Designing an antibody against a helix-turn-helix protein

The antibody in this study covered a patch of short helices and connecting loops on a DNA-binding helix-turn-helix protein from Coriobacteriaceae. That surface mixed charged and aromatic side chains with a turn of small, mostly polar residues.

The target sequence: MEKKERRLRLGRNIKARRIEAGHSMRQFAAMVGTSHNYLWEIETGRVSVGFDILCVIADSLGVRVRDLVDF

The starting antibody variable domains: VH: QVQLVQSGAEVKETGESLNISCKVSGNSITKYIISWVRQMPGNGLEWMGRIEPKVSYINYRPSFQGHVTISADKSTSTAYLQWRSLKASDTAMYYCAREQEILVRGVYSGRADDIWGQGTMVTVSS VL: EIVMTQSPLTLPVTPGAPASISCRSSQSVSDDDDDDDLDWYLQKPGQSPQLLIYLVSNRFSGVPDRFSGSGSGTDFTLKISRVEAEDVGVYYCMQDFPTTDFGQGTRLEIK

The two are predicted to dock like this:
């Protein structure tokens, strides 16, 4: 239960920042070096995102990891 | 140039285990997504699953989940397809394929399986 | 799982004539970006599959311009303006979002 809420909140934060930056899901997945399938699962809270990929996501968005993990 | 080189043909009996390989030559496997595709004799292509070695993400077609295991070894740039217990219906040609971004003039234009291995024929008899 | 249905399953064509292959999905293949994630592959006799068309209509590098793709939503078409002997093989559509599914294949034959 708490795990699902954390993953969903993180995913929503990533998606919101990606859309704000004007990136499509496919474009952003390419910038991050992953598939749009994996990115979709991250943004919808379906997976536990790996720390290294989370750091790349934050870097690609020009934010800190703590700006995405705001809980 | 990047190539996907698959292990040789296999002749097995039902119930045996099997591990077939797909070696990425010319670059690190961590730059790619590797899919496995089955083609049963006289039939079409059937996607089995994919692995993104960089992020340790594996995605299976539900009908294959639990029957096969997809894995990769980053140090040898090799992807694997494994059976714990083969069935006669596992007789097929097995391809690996590289999924990669396609850029046109530096702009993302798609993602597709642009390089395929030569195939590994697996024959399972009872 | 999305069922991809190709039509026809066997397509005999006179050399130089046009050919058209239909691919229909059981549900929309559009993603959040409104892109239709639909590719076309050719498997020539005795060979591994090769990419022809990606994202509905983009020809892969080295693919002749007599090949074209079109469609949206659930209905997609591959066209060959003038069939050549080297075009013989089995054509597959494939969608890659949210699931990954091939069509049954269309065997192109020279008659």
């Amino acid at each position: 239960m708490e795990k699902k809420e954390r993953r969903l909140r993180l995913g929503r934060n990533i998606k919101a920042r990606r859309i704000e930056a004007g990136h499509s899901m496919r474009q952003f997945a390419a910038m991050v070096g992953t598939s749009h399938n994996y990115l979709w699962e991250i943004e919808t809270g379906r997976v536990s995102v790996g720390f290294d990929i989370l750091c790349v996501i934050a870097d690609s968005l020009g934010v800190r990891v703590r700006d995405l993990v705001d809980f | 140039q990047v190539q996907l080189v698959q292990s040789g043909a296999e002749v097995k009996e039902t119930g045996e285990s099997l591990n077939i390989s797909c070696k990425v030559s010319g670059n690190s496997i961590t730059k790619y997504i590797i899919s496995w595709v089955r083609q049963m004799p006289g039939n079409g292509l059937e996607w089995m699953g994919r692995i993104e070695p960089k992020v340790s993400y594996i995605n299976y077609r539900p009908s294959f989940q639990g029957h096969v295991t997809i894995s990769a070894d980053k140090s040898t740039s090799t992807a694997y397809l494994q059976w714990r217990s083969l069935k006669a219906s596992d007789t097929a040609m097995y391809y690996c394929a590289r999924e990669q971004e396609i850029l046109v003039r530096g702009v993302y234009s798609g993602r597709a399986d642009d390089i395929w291995g030569q195939g590994t024929m697996v024959t399972v008899s009872s | 799982e999305i069922v991809m249905t190709q039509s026809p399953l066997t397509l005999p064509v006179t050399p130089g004539a046009p050919a058209s292959i239909s691919c229909r999905s059981s549900q929309s293949v559009s993603d959040d970006d409104d892109d239709d994630d639909l590719d076309w592959y050719l498997q020539k006799p005795g060979q591994s599959p090769q990419l022809l068309i990606y994202l509905v209509s983009n020809r892969f590098s080295g693919v002749p311009d007599r090949f074209s793709g079109s469609g949206s939503g659930t209905d997609f078409t591959l066209k060959i303006s003038r069939v050549e002997a080297e075009d013989v093989g089995v054509y597959y559509c494939m969608q890659d979002f949210p699931t990954t599914d091939f069509g049954q294949g269309t065997r192109l034959e020279i008659k």

All structures and outcomes were computed rather than measured, with each change judged from a predicted interface. Numbering runs sequentially along each chain. Antibody residues are marked heavy or light, and the parent sequence means the best design so far.

Taken together, heavy Val55Gln and light Asp31Gly/Asp96Ser appeared neutral for predicted binding. Heavy Gln55, in CDR-H2, still lay against target Tyr38 but lost valine's contact with target Ile53. Light Gly31 gave up a salt bridge to target Arg26, and light Ser96 lost a backbone hydrogen bond to target Asn37. Those contacts seemed dispensable, but the parent sequence was kept.

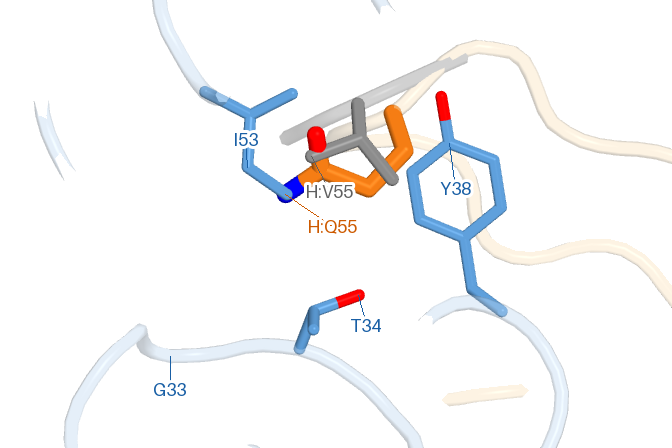
Heavy Val55Gln near target Tyr38 and Ile53, with the old side chain gray, the new one orange and target residues blue. The close-ups each come from a single predicted structure, whose polar contacts are dashed; the discussion ignores those that don't recur across predictions.

With heavy Glu52His/Arg111Tyr and light Asp33Trp in place, the antibody was predicted to fall far short of the parent sequence. Heavy Glu52 had hydrogen-bonded to target Thr34 and Ser35 in the turn, heavy Arg111 had touched that serine, and light Asp33 had bonded to the backbone of target Met25 and Arg26. Rings may have suited these polar sites poorly, but no reliable complex emerged to check.

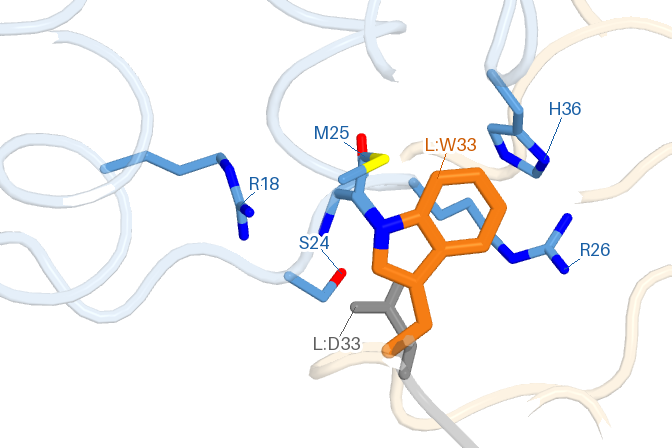
Light Asp33Trp beside target Ser24, Met25 and Arg26.

In the variant with heavy Glu52Thr and light Asp33Leu/Asp35Trp, modelled recognition was about equal to that of the parent sequence, which was retained. Heavy Thr52 only grazed the turn, light Leu33 lay along target Gly22 to Ser24, and light Trp35 traded a salt bridge to target Arg26 for a backbone hydrogen bond. The antibody shifted, bringing heavy Arg50 and Asn59 onto target Asn37, which perhaps offset the losses.

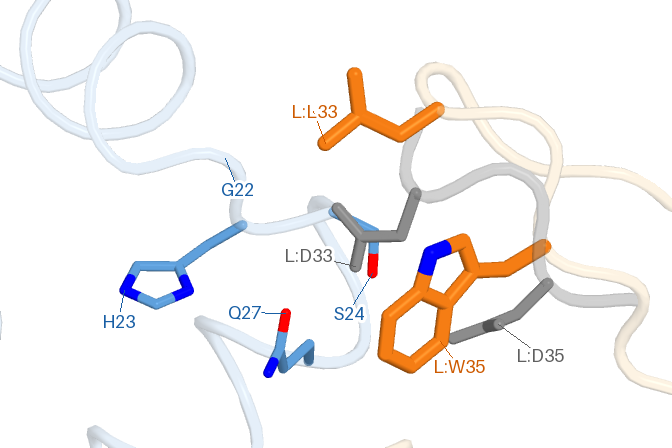
Light Asp33Leu/Asp35Trp near target Gly22, His23, Ser24 and Gln27, with the old antibody overlaid on the new pose.

As a pair, heavy Glu52Ser and light Asp33Arg appeared to weaken predicted binding, and the antibody's placement became uncertain. Serine may have been too short to keep glutamate's bonds to the turn, while arginine could not accept backbone hydrogen bonds as aspartate could. Since the preceding variant had tolerated losing both sets, the added positive charge near target Arg26 was another suspect.

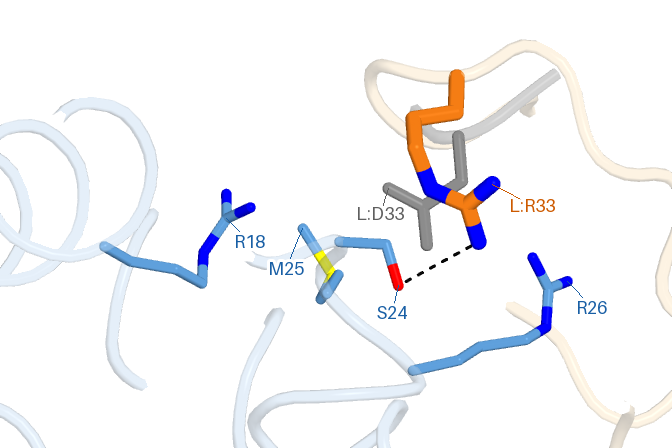
Light Asp33Arg with target Arg18, Ser24, Met25 and Arg26.

With heavy Val55Leu/Tyr57His and light Asp35Asn, the antibody roughly matched the parent sequence in the predictions and did not replace it. Heavy Leu55 kept valine's contacts and added target Thr34. Heavy His57, another polar ring, preserved tyrosine's contact with target Tyr38 and hydrogen bond to target Glu41. Light Asn35 still touched target Arg26, without the salt bridge.

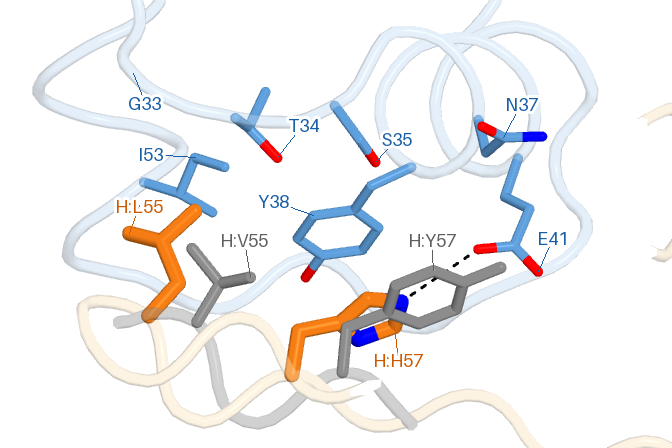
Heavy Val55Leu/Tyr57His among target Thr34, Tyr38, Glu41 and Ile53.

In the variant with heavy Arg50His/Glu52Phe and light Phe97Tyr, predicted recognition was far poorer, with no dependable binding geometry. Heavy Arg50 had only brushed target Asn37. The likelier causes were heavy Phe52, whose side chain could not hydrogen-bond to the turn, and the hydroxyl added where light Phe97, in CDR-L3, had rested against target His36 and Trp40.

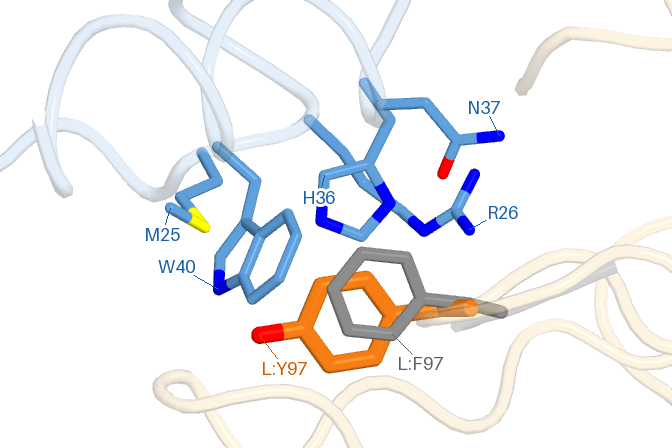
Light Phe97Tyr beside target His36, Asn37 and Trp40.

Combined, heavy Glu52Trp and light Phe97Ser appeared to strongly disfavor binding in the model. The complex was too uncertain to inspect, but tryptophan plausibly crowded the turn, while serine removed the ring that had met target His36 and Trp40.

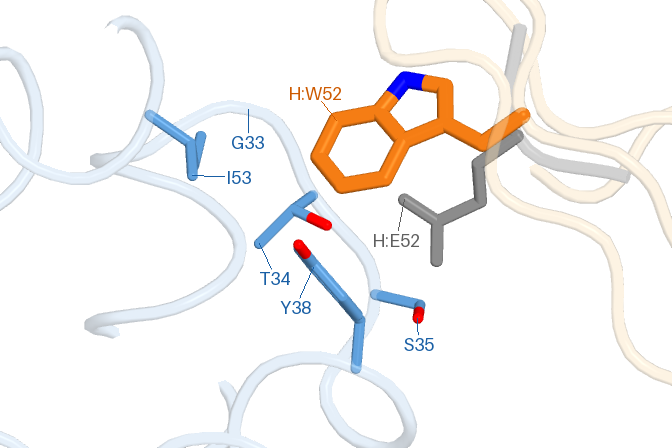
Heavy Glu52Trp near target Thr34, Ser35 and Tyr38, with the variant overlaid on the earlier pose.

With heavy Glu52Asp/Glu101Tyr/Ser109Thr in place, the antibody was predicted to outperform the parent sequence, and all three substitutions were carried forward. In CDR-H3, heavy Glu101 had touched only target Ala30. Tyrosine also reached target Ser35 and His36, hydrogen-bonding to the histidine's backbone and side chain. Heavy Asp52 kept the bond to target Thr34, and heavy Thr109 made no lasting contact. Elsewhere, heavy Lys54, Leu103 and Gly106 gained contacts. The tyrosine looked the likeliest contributor, though it was not tested alone.

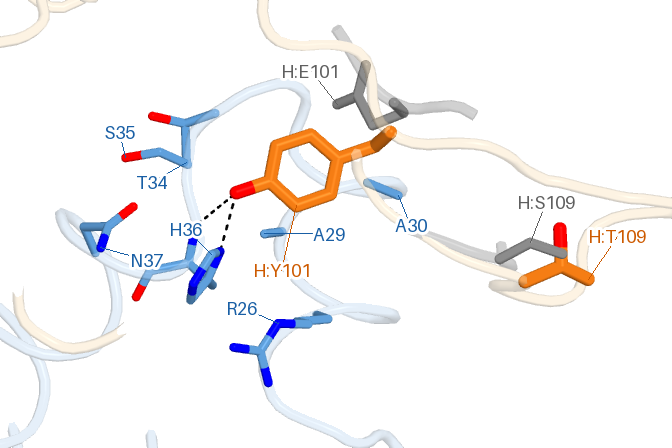
Heavy Glu101Tyr/Ser109Thr with target Arg26, Ala30, Ser35 and His36.

In the variant with heavy Tyr101Glu/Tyr108Phe and light Phe97Thr, computed recognition fell far below that of the new parent sequence, and no trustworthy complex formed. Two rings that had touched target His36 were gone, which probably mattered. Heavy Tyr108, which had lain against target Arg26 and Gln27, lost only its hydroxyl, but its share could not be separated.

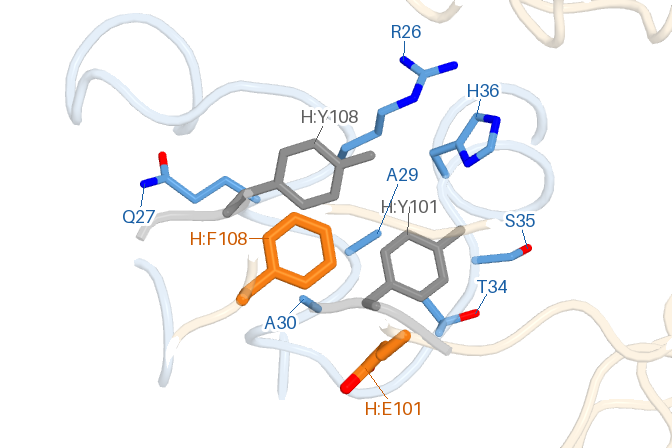
Heavy Tyr101Glu/Tyr108Phe near target Arg26, Gln27, Ala30 and His36.

As a set, heavy Asp52Lys/Lys54Arg/Tyr108Lys appeared to sharply reduce predicted binding, leaving the placement unresolved. Lysines replaced the acid bonded to target Thr34 and the ring beside target Arg26, where like charges may have repelled. Heavy Arg54 conserved the charge of a lysine that had bonded to the backbone of target Gly33.

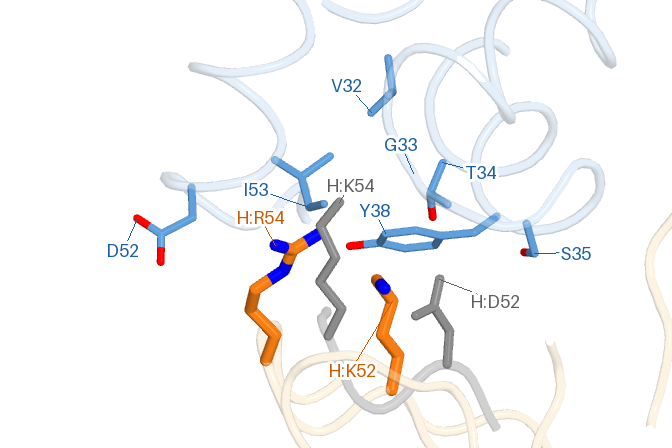
Heavy Asp52Lys/Lys54Arg beside target Gly33, Thr34 and Ser35.

With heavy Asp52Tyr and light Asp31Pro/Asp96Ser, the antibody greatly underperformed the parent sequence in the model and could not be placed reliably. Light Asp31 no longer had a stable contact, but light Asp96 now engaged target Arg26, His36 and Asn37, so the previously tolerated serine may have cost more. Tyrosine could also have crowded the turn, or proline distorted CDR-L1.

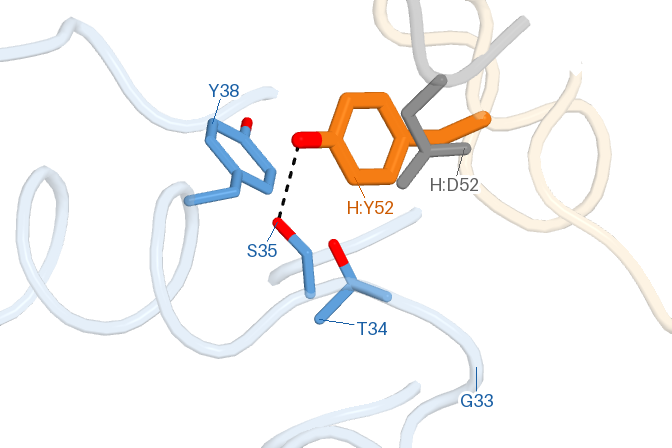
Heavy Asp52Tyr with target Gly33, Thr34, Ser35 and Tyr38.

In the heavy Ile33Val/Asp52Arg/Tyr57Gln variant, predicted recognition was much poorer, without a convincing complex. Valine shortened a side chain that had touched target Ser35, and glutamine removed a ring spanning target Asn37, Tyr38 and Glu41. A long, positive arginine was probably also a poor replacement for the aspartate at the turn.

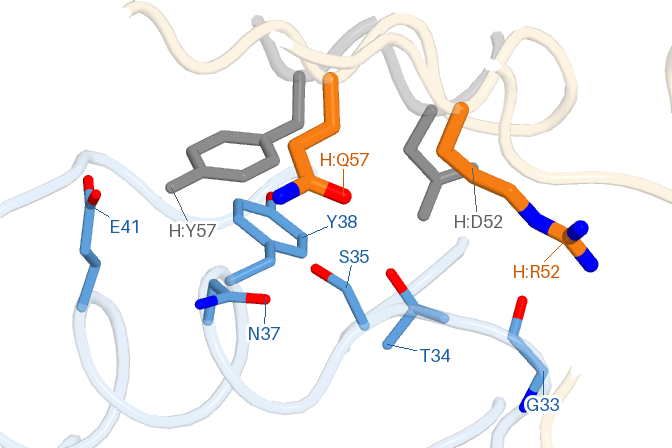
Heavy Asp52Arg/Tyr57Gln near target Thr34, Tyr38 and Glu41, with the variant overlaid on the earlier pose.

Taken together, heavy Asp52His/Val107Ile/Tyr108Gly appeared to disfavor predicted binding. Heavy His52 kept the hydrogen bond to target Thr34, and heavy Ile107, like valine, only skimmed target Gln27. Heavy Gly108 lost tyrosine's contacts with target Arg26 and Gln27, a plausible cause, although heavy Lys54 also let go of target Gly33.

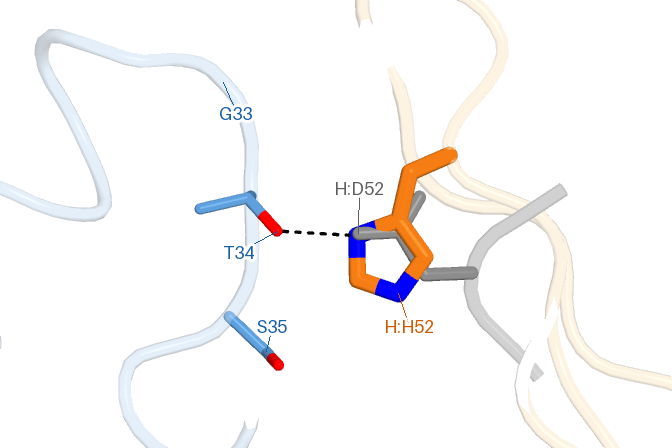
Heavy Asp52His beside target Gly33, Thr34 and Ser35.

With heavy Ala112Leu and light Val29Asp/Asp33Met in place, the antibody surpassed the parent sequence in the predictions and succeeded it. Light Asp29 formed a salt bridge to target Arg26, where valine had made no lasting contact. Light Asp33 had by then only grazed target Ser24, whereas flexible methionine settled against target Gly22 and Ser24. Heavy Leu112 stayed off the interface. The gains apparently outweighed salt bridges lost by light Asp32 and Asp96.

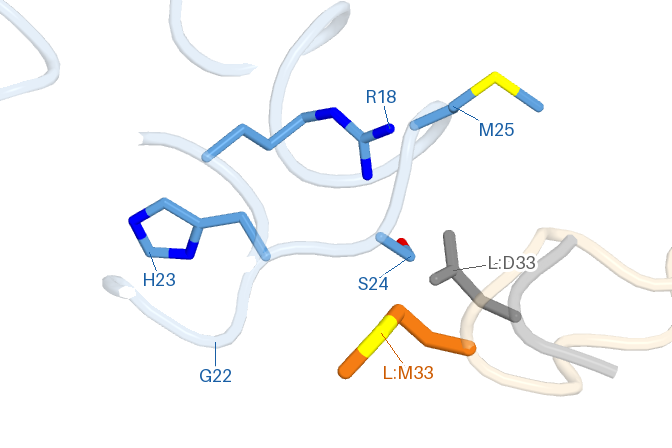
Light Asp33Met along target Gly22, His23 and Ser24.

In the variant with heavy Tyr32Glu and light Pro98Arg, modelled recognition improved over the parent sequence, and both substitutions were kept. Light Arg98 retained proline's backbone hydrogen bond to target Asn37 and added contact with target Trp40, an aromatic partner well suited to arginine. Light Phe97 exchanged its packing for backbone hydrogen bonds to target His36 and Asn37. Heavy position 32 had no stable contact before or after, leaving any contribution unexplained.

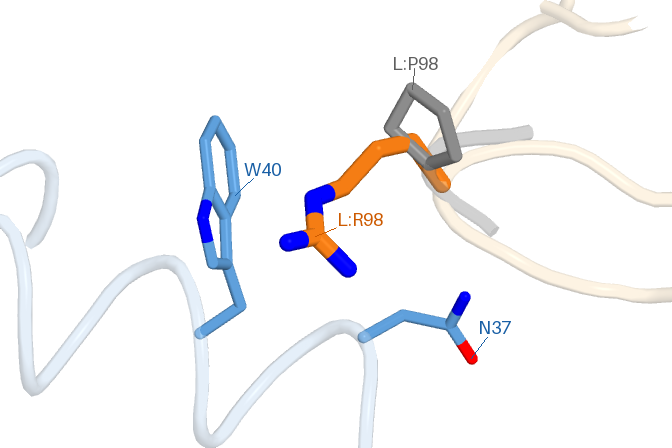
Light Pro98Arg with target Asn37 and Trp40.

That variant was the best overall, predicted to be far better than the start and to form a well-defined interface. It carried heavy Tyr32Glu/Glu52Asp/Glu101Tyr/Ser109Thr/Ala112Leu and light Val29Asp/Asp33Met/Pro98Arg.

The final sequence: VH: QVQLVQSGAEVKETGESLNISCKVSGNSITKEIISWVRQMPGNGLEWMGRIDPKVSYINYRPSFQGHVTISADKSTSTAYLQWRSLKASDTAMYYCAREQYILVRGVYTGRLDDIWGQGTMVTVSS VL: EIVMTQSPLTLPVTPGAPASISCRSSQSDSDDMDDDDLDWYLQKPGQSPQLLIYLVSNRFSGVPDRFSGSGSGTDFTLKISRVEAEDVGVYYCMQDFRTTDFGQGTRLEIK

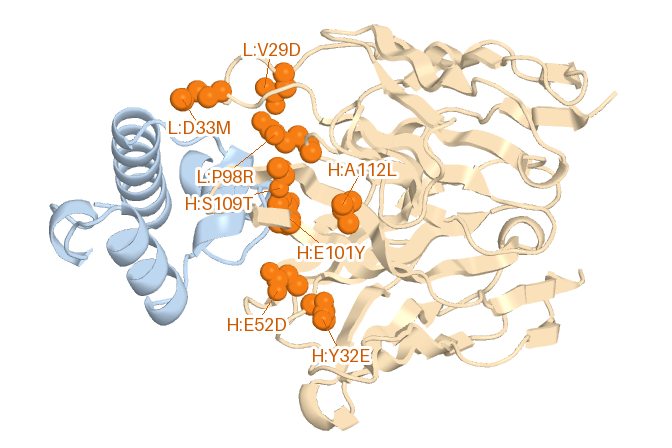
The final complex, with the target pale blue, the antibody pale orange and side chains that differ from the start as orange spheres.

The predictions favored aromatic side chains across this surface: heavy Tyr101 at target His36, heavy Tyr108 at target Arg26 and Gln27, and a hydrogen-bonding ring at heavy 57 for target Tyr38 and Glu41. They also favored acids around target Arg26, ultimately light Asp34 and Asp37, with methionine at light 33 along the neighboring loop. Light 96 to 98 supplied backbone hydrogen bonds around target His36 and Asn37, and light Arg98 met target Trp40.

Heavy 52 fared best as aspartate, although it held no steady contact in the final complex, and glutamate or threonine was tolerated. The predictions argued against rings or positive charges there, tryptophan or arginine at light 33, and replacing light Phe97 or heavy Tyr108. Because every variant combined substitutions, each of these preferences remained an inference.